A histidine on one strand of the target, a DUF1876 domain-containing protein from Actinomycetota, marked the binding site: the antibody's CDR-H3 loop gathered around it with hydrogen bonds.

Target sequence: MTHTWNVTVQLFDADDLVREGRLTTAHAVLTTSAGTTLEAHGEARRNPDDPPVPEIGEELATARALRDLADRLLAATSDDIAAFEHHPVHLDA

Starting antibody Fv: VH: QVQLVQSGAEVKKPGASVKVSCKASGYTFTTYFIHWVRQAPGQGLEWMGYIFPENGITKYNEKFRGKATMTSDTSASTAYMELSSLRSDDTAVYYCARARRYSNALGYWGQGTTVTVSS VL: DIVMTQSPSTLSASVGDRVTITCKASQDIRKYLAWYQQKPGKAPKLLISDASTLESGVPSRFSGSGSGTEFTLTISSLQPDDFATYFCQQNFYQPWTFGQGTKLEIK

Predicted structure:
């Protein structure tokens, strides 16, 4: 049986007025076929000395959002197991 | 500008229901979760759960399962929370909130809706 | 559920003081800790996300630190506008949970 899960990543770029350079943020939403939804985020700061290539900031912010999403999915799995077994559970990844 | 504007204060008798609205503007309503947070008088904050307007999926803090029902109307950019079988200990301020773009921290809050349950 | 314990529950201080509020999680929540300020009759205001990230528009006298189970909010030089109640919140394990609050009062 095949299940499809969807991840949508929305990217935002702006000047980083607190620090010199650019700030890229990524907003990721996971939607599972069973109806579970999770929200995660990532960011990347580009120093003024870095090459002015927007894709680098977008790739890094996205990678960090996906890592955050993976962590949150693992945490949600621990909660689901704990609810089924009626006690706290911690999963190591 | 992201804004969440909630419906006005409500006074109800025990056993009644109340439906609080949260109208969102300044962003694409379907792409962010709407969270609900309760604050009883003189008390701290309690996370009640969320709805994802894109697909209508909800997650409830188990404490409020059966008490709260969260819905949304995407055509009106409005989230709703209904409280059923009201009791005096449901008296509280109820907030809707949305996360910032860069974290799950709740950066945008409605002004709160006071629900008072008295006999 | 993750219990978030703040200390102290009430803190009296004077303008210009350095103030530290602590928040302890009952389990490892990594960096996933937010700090909020709330004034009477108002919604909470986000100050710090992910333990240490200062929110846009929040004065630089606010800072956060910590990871895992112990976290601190520091106000380096207290201003009159800073008298309020402060809450920590974890958003890693559901249900998301808040600390009981710390009321910061004028001495």
């Amino acid at each position: 049986m095949t299940h499809t899960w969807n991840v949508t990543v929305q990217l935002f770029d702006a000047d980083d007025l607190v620090r010199e350079g650019r700030l890229t943020t990524a907003h990721a939403v996971l939607t599972t076929s069973a109806g579970t939804t999770l929200e995660a985020h990532g960011e990347a700061r580009r120093n003024p000395d870095d090459p002015p290539v927007p894709e680098i900031g977008e790739e890094l912010a996205t990678a960090r959002a996906l890592r955050d999403l993976a962590d949150r999915l693992l945490a949600a799995t621990s909660d689901d197991i704990a609810a089924f077994e009626h006690h706290p559970v911690h999963l190591d990844a | 500008q992201v804004q969440l504007v909630q419906s006005g204060a409500e006074v109800k008798k025990p056993g009644a229901s109340v439906k609080v609205s949260c109208k969102a503007s300044g962003y694409t309503f379907t792409t962010y979760f709407i969270h609900w947070v309760r604050q009883a008088p003189g008390q701290g904050l309690e996370w009640m759960g969320y709805i994802f307007p894109e697909n209508g999926i909800t997650k409830y803090n188990e404490k409020f399962r059966g008490k709260a029902t969260m819905t949304s109307d995407t055509s009106a950019s409005t989230a709703y929370m209904e409280l059923s079988s009201l009791r005096s200990d449901d008296t509280a301020v109820y907030y809707c909130a949305r996360a910032r773009r860069y974290s799950n921290a709740l950066g945008y809050w409605g002004q709160g809706t006071t629900v008072t349950v008295s006999s | 559920d993750i219990v978030m314990t703040q200390s102290p529950s009430t803190l009296s201080a004077s303008v210009g003081d350095r103030v530290t509020i602590t928040c302890k999680a009952s389990q490892d929540i990594r960096k996933y800790l937010a700090w909020y300020q709330q004034k009477p009759g108002k919604a909470p205001k986000l100050l710090i996300s992910d333990a240490s990230t200062l929110e846009s528009g929040v004065p630089s006298r606010f800072s956060g630190s910590g990871s895992g189970t112990e976290f601190t909010l520091t106000i380096s030089s207290l201003q009159p506008d800073d008298f309020a109640t402060y809450f920590c919140q974890q958003n890693f394990y559901q249900p998301w949970t808040f600390g009981q609050g710390t009321k910061l009062e004028i001495k």

All structures and binding effects here came from computation, not measurement. Residues are numbered sequentially along each chain, not by an antibody scheme.

That histidine was target H41. Beside it, heavy-chain CDR-H1 and CDR-H2 covered the strands carrying target H27, V29 and G35 to E39. The light chain lay against a helix, meeting target D68, D71, R72, A75 and D79.

## Heavy-chain F33N

Heavy-chain F33, in CDR-H1, rested against target T37, L38 and E39. F33N was predicted to render the binder less potent at binding the target. The variant could not be placed reliably, so its contacts were unknown, but a small polar amide presumably covered this strand less well than a phenyl ring.

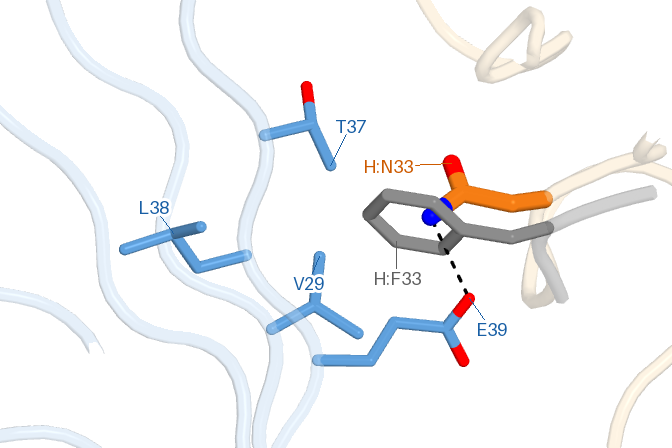
Heavy-chain F33N, with the old side chain in gray, the new one in orange, and target V29, T37, L38 and E39 in blue. Dashes in these pictures mark polar contacts in a single prediction; a bond that most other predictions lack is treated as absent in the text.

## Heavy-chain F33W

F33W enlarged the ring that lay on target T37 to E39. By prediction, it probably impaired binding. Again no dependable pose emerged. Being aromatic was apparently not enough, and the indole may have been too large for the space.

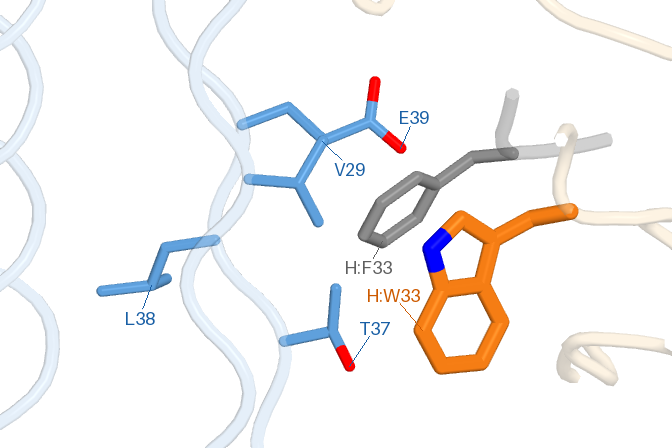
Heavy-chain F33W beside target V29, T37, L38 and E39.

## Heavy-chain N104Y

In CDR-H3, heavy-chain N104 hydrogen-bonded to target H41 and the backbone of E39, and leaned on R72. Against the target, the modelled N104Y variant performed worse than the starting design. Its placement was uncertain; a bulky phenol was likely unable to reproduce the amide's bonds between strand and helix.

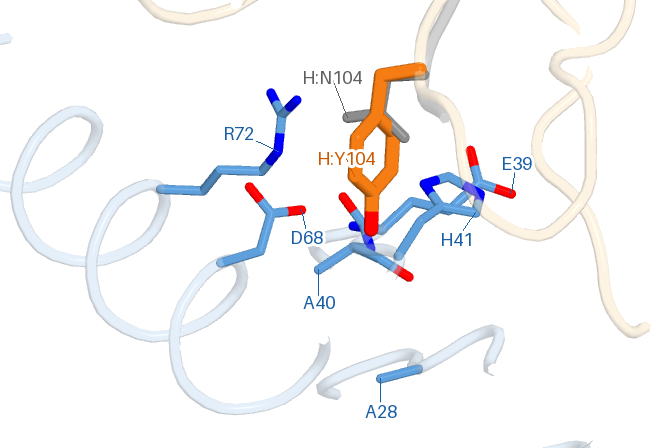
Heavy-chain N104Y laid onto the earlier design's pose, near target E39, H41, D68 and R72.

## Heavy-chain Y102S

Heavy-chain Y102, also in CDR-H3, lay against target T25. Y102S was expected to improve binding and was carried forward. Serine only grazed target T25, H41 and E43, so new contacts did not explain the gain. Perhaps removing the ring let the loop settle more comfortably.

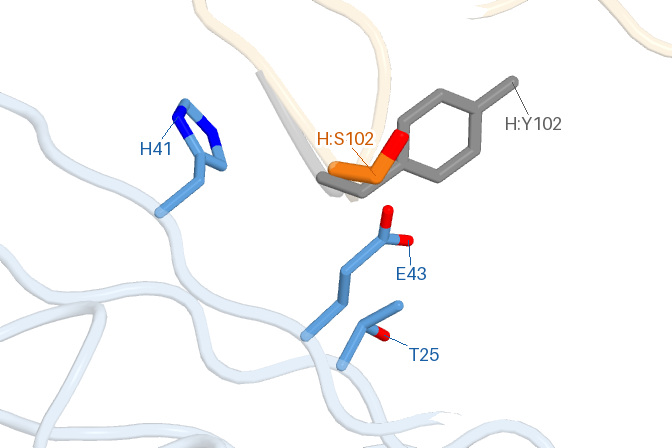
Heavy-chain Y102S with target T25, H41 and E43.

## Heavy-chain F52S

In CDR-H2, heavy-chain F52 covered target V29 and T37. F52S rendered the binder less potent in the predictions. Serine kept no consistent contact, although heavy-chain I57 now reached target T37. The likely cost was uncovering the methyl groups of valine and threonine, which suit a nonpolar partner.

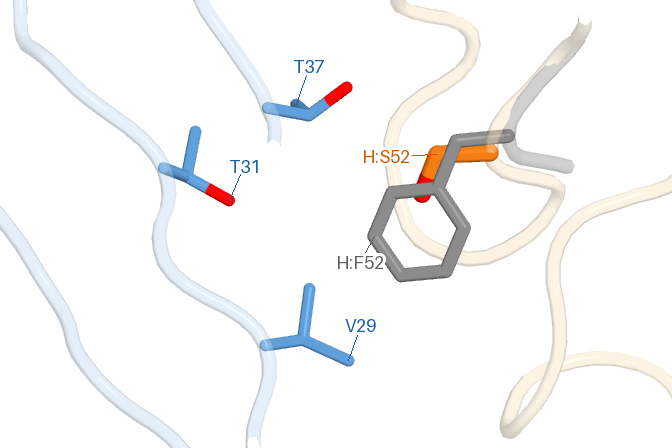
Heavy-chain F52S facing target V29, T31 and T37.

## Heavy-chain Y32F

Y32F removed the hydroxyl from a CDR-H1 ring that sat against target H27. It probably made no difference to computed binding and was not kept. Phenylalanine touched target F12 as well as H27, while heavy-chain T31 gained packing with target Q10 and a backbone hydrogen bond to H27. The hydroxyl seemed dispensable, and the added contacts brought no evident benefit.

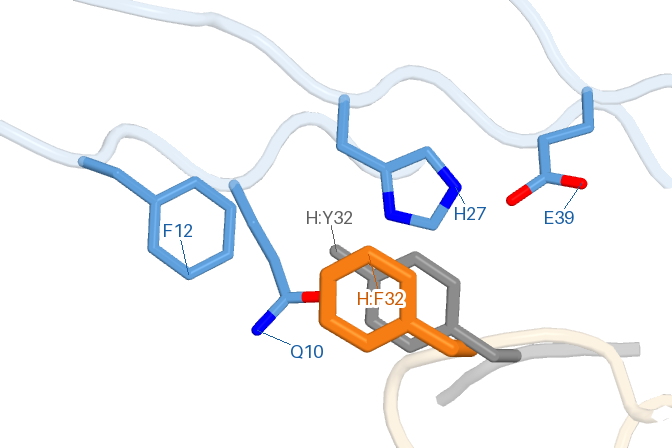
Heavy-chain Y32F among target Q10, F12, H27 and E39.

## Heavy-chain T31Y

Heavy-chain T31, in CDR-H1, only brushed target Q10, H27, V29 and E39. The T31Y variant was predicted to perform worse against the target than the best design so far. Tyrosine packed against target Q10, which did not account for the loss; its bulk may have disturbed the loop's fit.

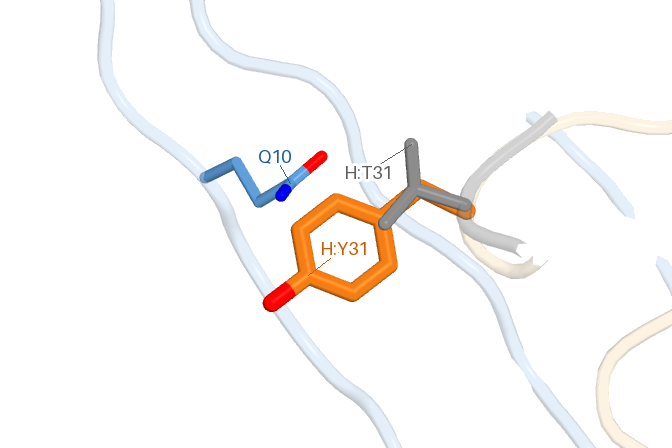
Heavy-chain T31Y next to target Q10.

## Heavy-chain T31V

T31V replaced the hydroxyl of the same lightly engaged threonine with a methyl group. It was expected to leave binding as it was, and threonine stayed. Valine also met target Q10, suggesting that compact size mattered more here than polarity.

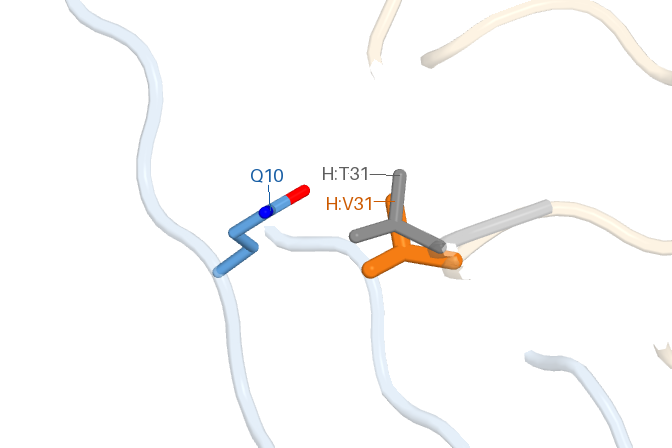
Heavy-chain T31V next to target Q10.

## Heavy-chain I57Y

Heavy-chain I57, in CDR-H2, rested on target G35. I57Y was computed to render the binder more potent, and it joined Y102S. Tyrosine stretched across target G35, T36 and T37. Hydrogen bonds appeared from heavy-chain N55 to target T37 and from light-chain Y32 to target D71, while heavy-chain Y50 lost its bond to the target T37 backbone. Glycine leaves a strand's backbone exposed, and a flat ring plausibly covered it better than a branched side chain.

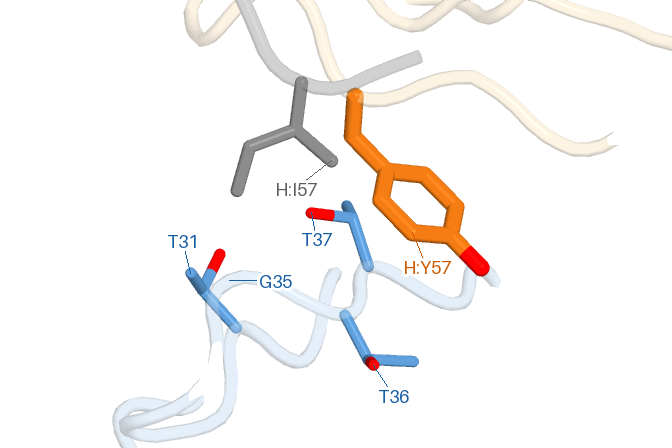
Heavy-chain I57Y with target T31, G35, T36 and T37.

## Heavy-chain Y32I

Y32I exchanged the ring on target H27 for a branched aliphatic group. It probably made no difference to predicted binding and was set aside. Isoleucine scarcely reached H27. Together with Y32F, this suggested that the ring's contact contributed little.

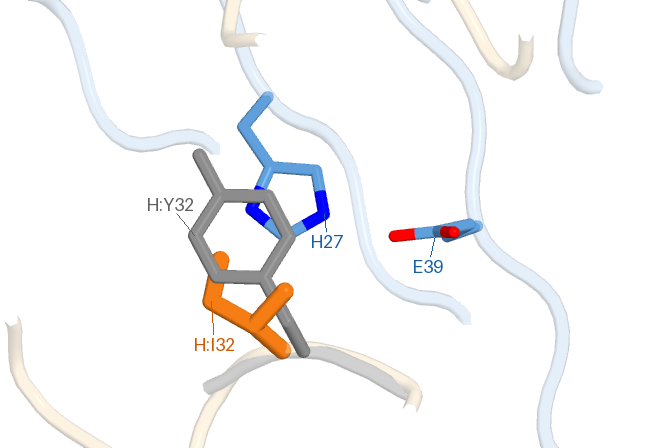
Heavy-chain Y32I near target H27 and E39.

## Heavy-chain R100S

In the best design so far, heavy-chain R100 of CDR-H3 made only glancing contact with target H41. Against the target, the modelled R100S variant performed far better, and the mutation was kept. The serine's backbone hydrogen-bonded to H41, and heavy-chain N104 gained packing against target E39. Arginine had made that backbone bond in the starting design, so the bond did not require serine. More likely, shedding a long, charged side chain helped the whole loop seat against the strand.

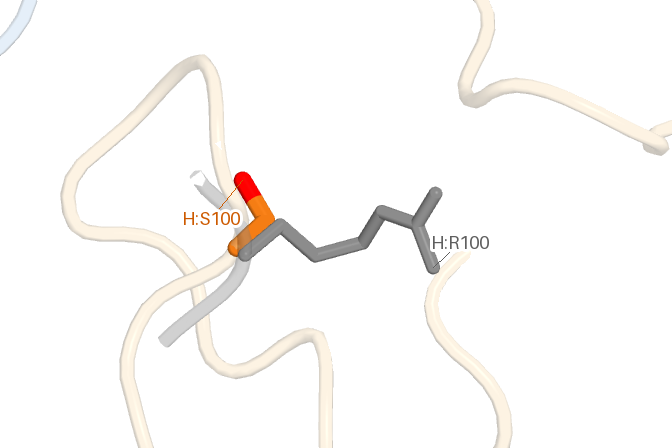
Heavy-chain R100S, with no target residue close enough to be drawn.

## Heavy-chain F52Q

F52Q put a flexible amide in place of the ring over target V29 and T37. It was expected to weaken binding. Glutamine touched and hydrogen-bonded to T37 but no longer covered V29. Heavy-chain Y50 and S102 gained hydrogen bonds to the target's T37 backbone and E43, respectively, while heavy-chain N55 lost its bond to T37. As with serine, the missing nonpolar cover seemed the likeliest cause.

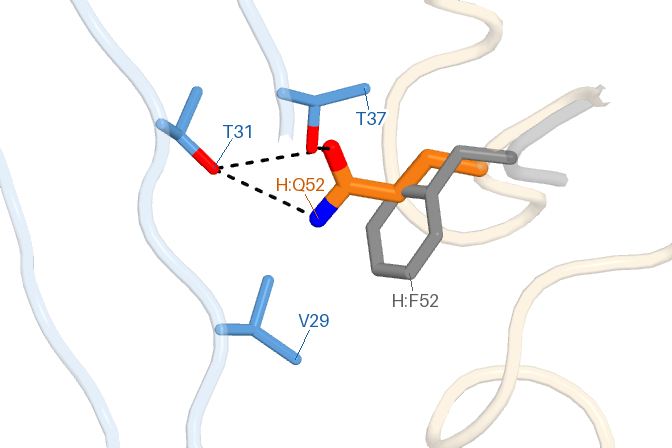
Heavy-chain F52Q facing target V29, T31 and T37.

## Heavy-chain N104V

Heavy-chain N104 now lay against target E39 and R72, still hydrogen-bonding to H41 and the E39 backbone. N104V was predicted to render the binder less potent. Valine retained only the contact with R72. Although close to asparagine in size, its side chain cannot form hydrogen bonds, so this variant and N104Y both pointed to a need for the compact amide.

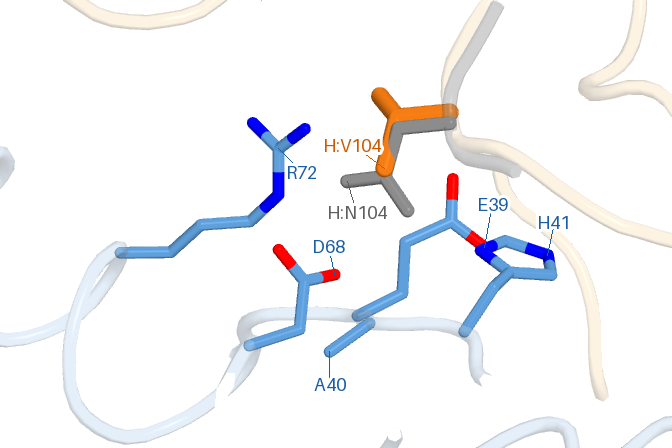
Heavy-chain N104V among target E39, A40, H41, D68 and R72.

## Light-chain R30F

Light-chain R30, in CDR-L1, formed salt bridges with target D71 and D92. As modelled, R30F probably impaired binding. Phenylalanine found no lasting contact, presumably because a neutral ring offered little to these carboxylates.

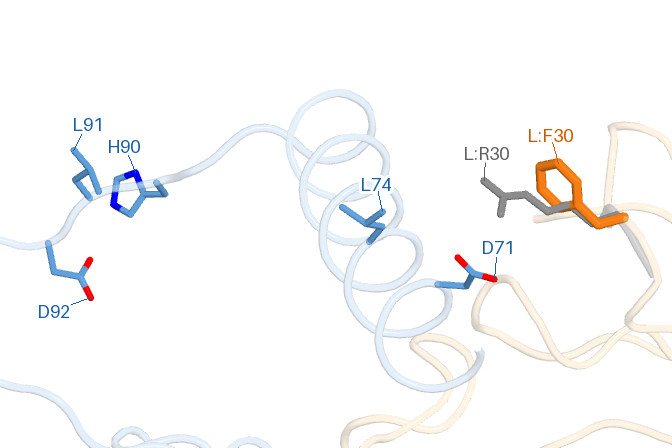
Light-chain R30F with target D71, L74, H90, L91 and D92.

## Heavy-chain R101V

Heavy-chain R101, in CDR-H3, lay along target F12 and T25. The R101V variant was computed to perform on par with the best design so far and was not adopted. Valine merely skimmed target T25 and H41, implying that neither the arginine's packing nor its charge added much overall.

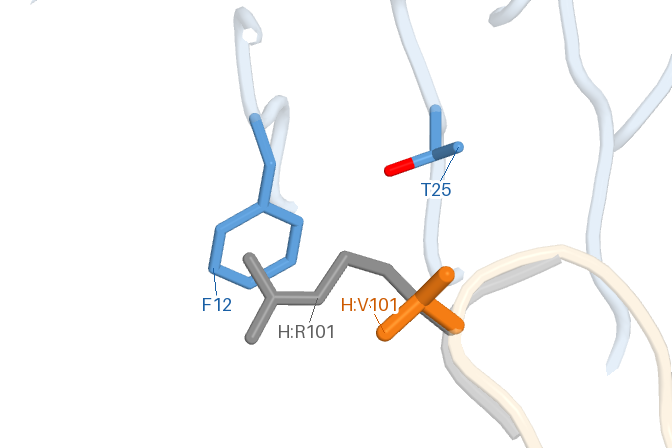
Heavy-chain R101V near target F12 and T25.

## Heavy-chain F33S

F33S removed the ring spanning target T37, L38 and E39. It was expected to weaken binding. Serine hydrogen-bonded to E39 through both backbone and side chain, and heavy-chain Y50 and N55 bonded to the target backbone at T37 and G35, respectively. However, the ring's packing was gone, as was that of heavy-chain N104 against target E39. With asparagine and tryptophan also faring worse, the position seemed to need both the size and the nonpolar face of phenylalanine.

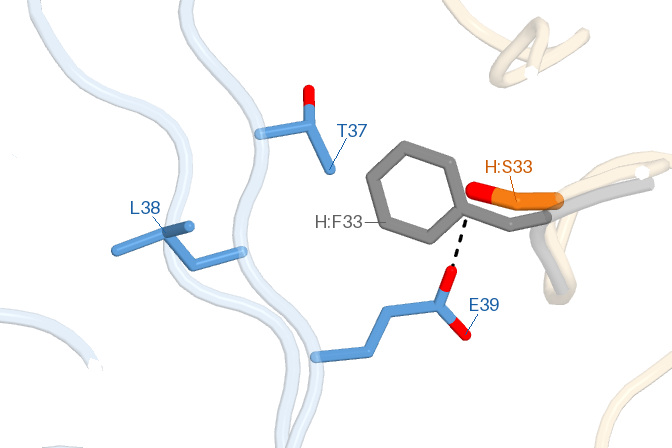
Heavy-chain F33S beside target T37, L38 and E39.

## What the target wanted

The best design overall carried heavy-chain I57Y+R100S+Y102S. It was predicted to bind far better than the starting design, with moderate confidence in its modelled interface.

Final sequence: VH: QVQLVQSGAEVKKPGASVKVSCKASGYTFTTYFIHWVRQAPGQGLEWMGYIFPENGYTKYNEKFRGKATMTSDTSASTAYMELSSLRSDDTAVYYCARASRSSNALGYWGQGTTVTVSS VL: DIVMTQSPSTLSASVGDRVTITCKASQDIRKYLAWYQQKPGKAPKLLISDASTLESGVPSRFSGSGSGTEFTLTISSLQPDDFATYFCQQNFYQPWTFGQGTKLEIK

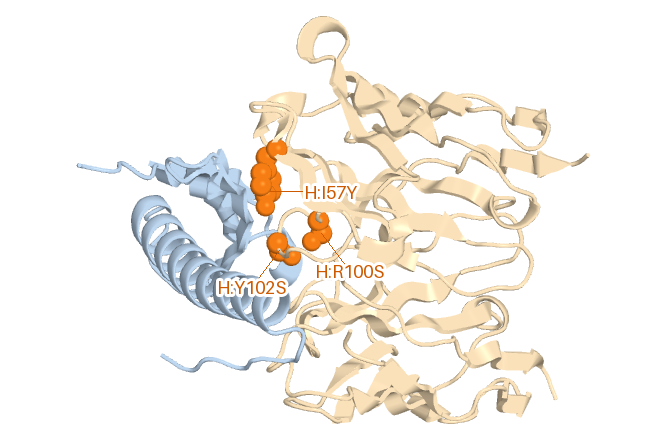
The final complex, with the target in pale blue, the binder in pale orange and the side chains of heavy-chain I57Y+R100S+Y102S as orange spheres.

On the strand surface around target V29 and G35 to E39, the predictions favored fitted aromatic rings: phenylalanine at heavy-chain 33 and 52, and tyrosine at 57. Around target H41, they favored a CDR-H3 that bonded largely through its backbone, with small serines at heavy-chain 100 and 102 and asparagine at 104. Target D71 and D92 were better served by positively charged light-chain R30 than by a neutral ring. Light-chain Y32 and N91 to Q94 also engaged the helix, but were never varied.

Heavy-chain 32 and 101 tolerated the mutations tried, and heavy-chain 31 accepted valine. The predictions argued against bulkier side chains at heavy-chain 31, 33 and 104, against losing the amide at 104, and against trading the rings at 33 and 52 for polar groups, even when these made new hydrogen bonds.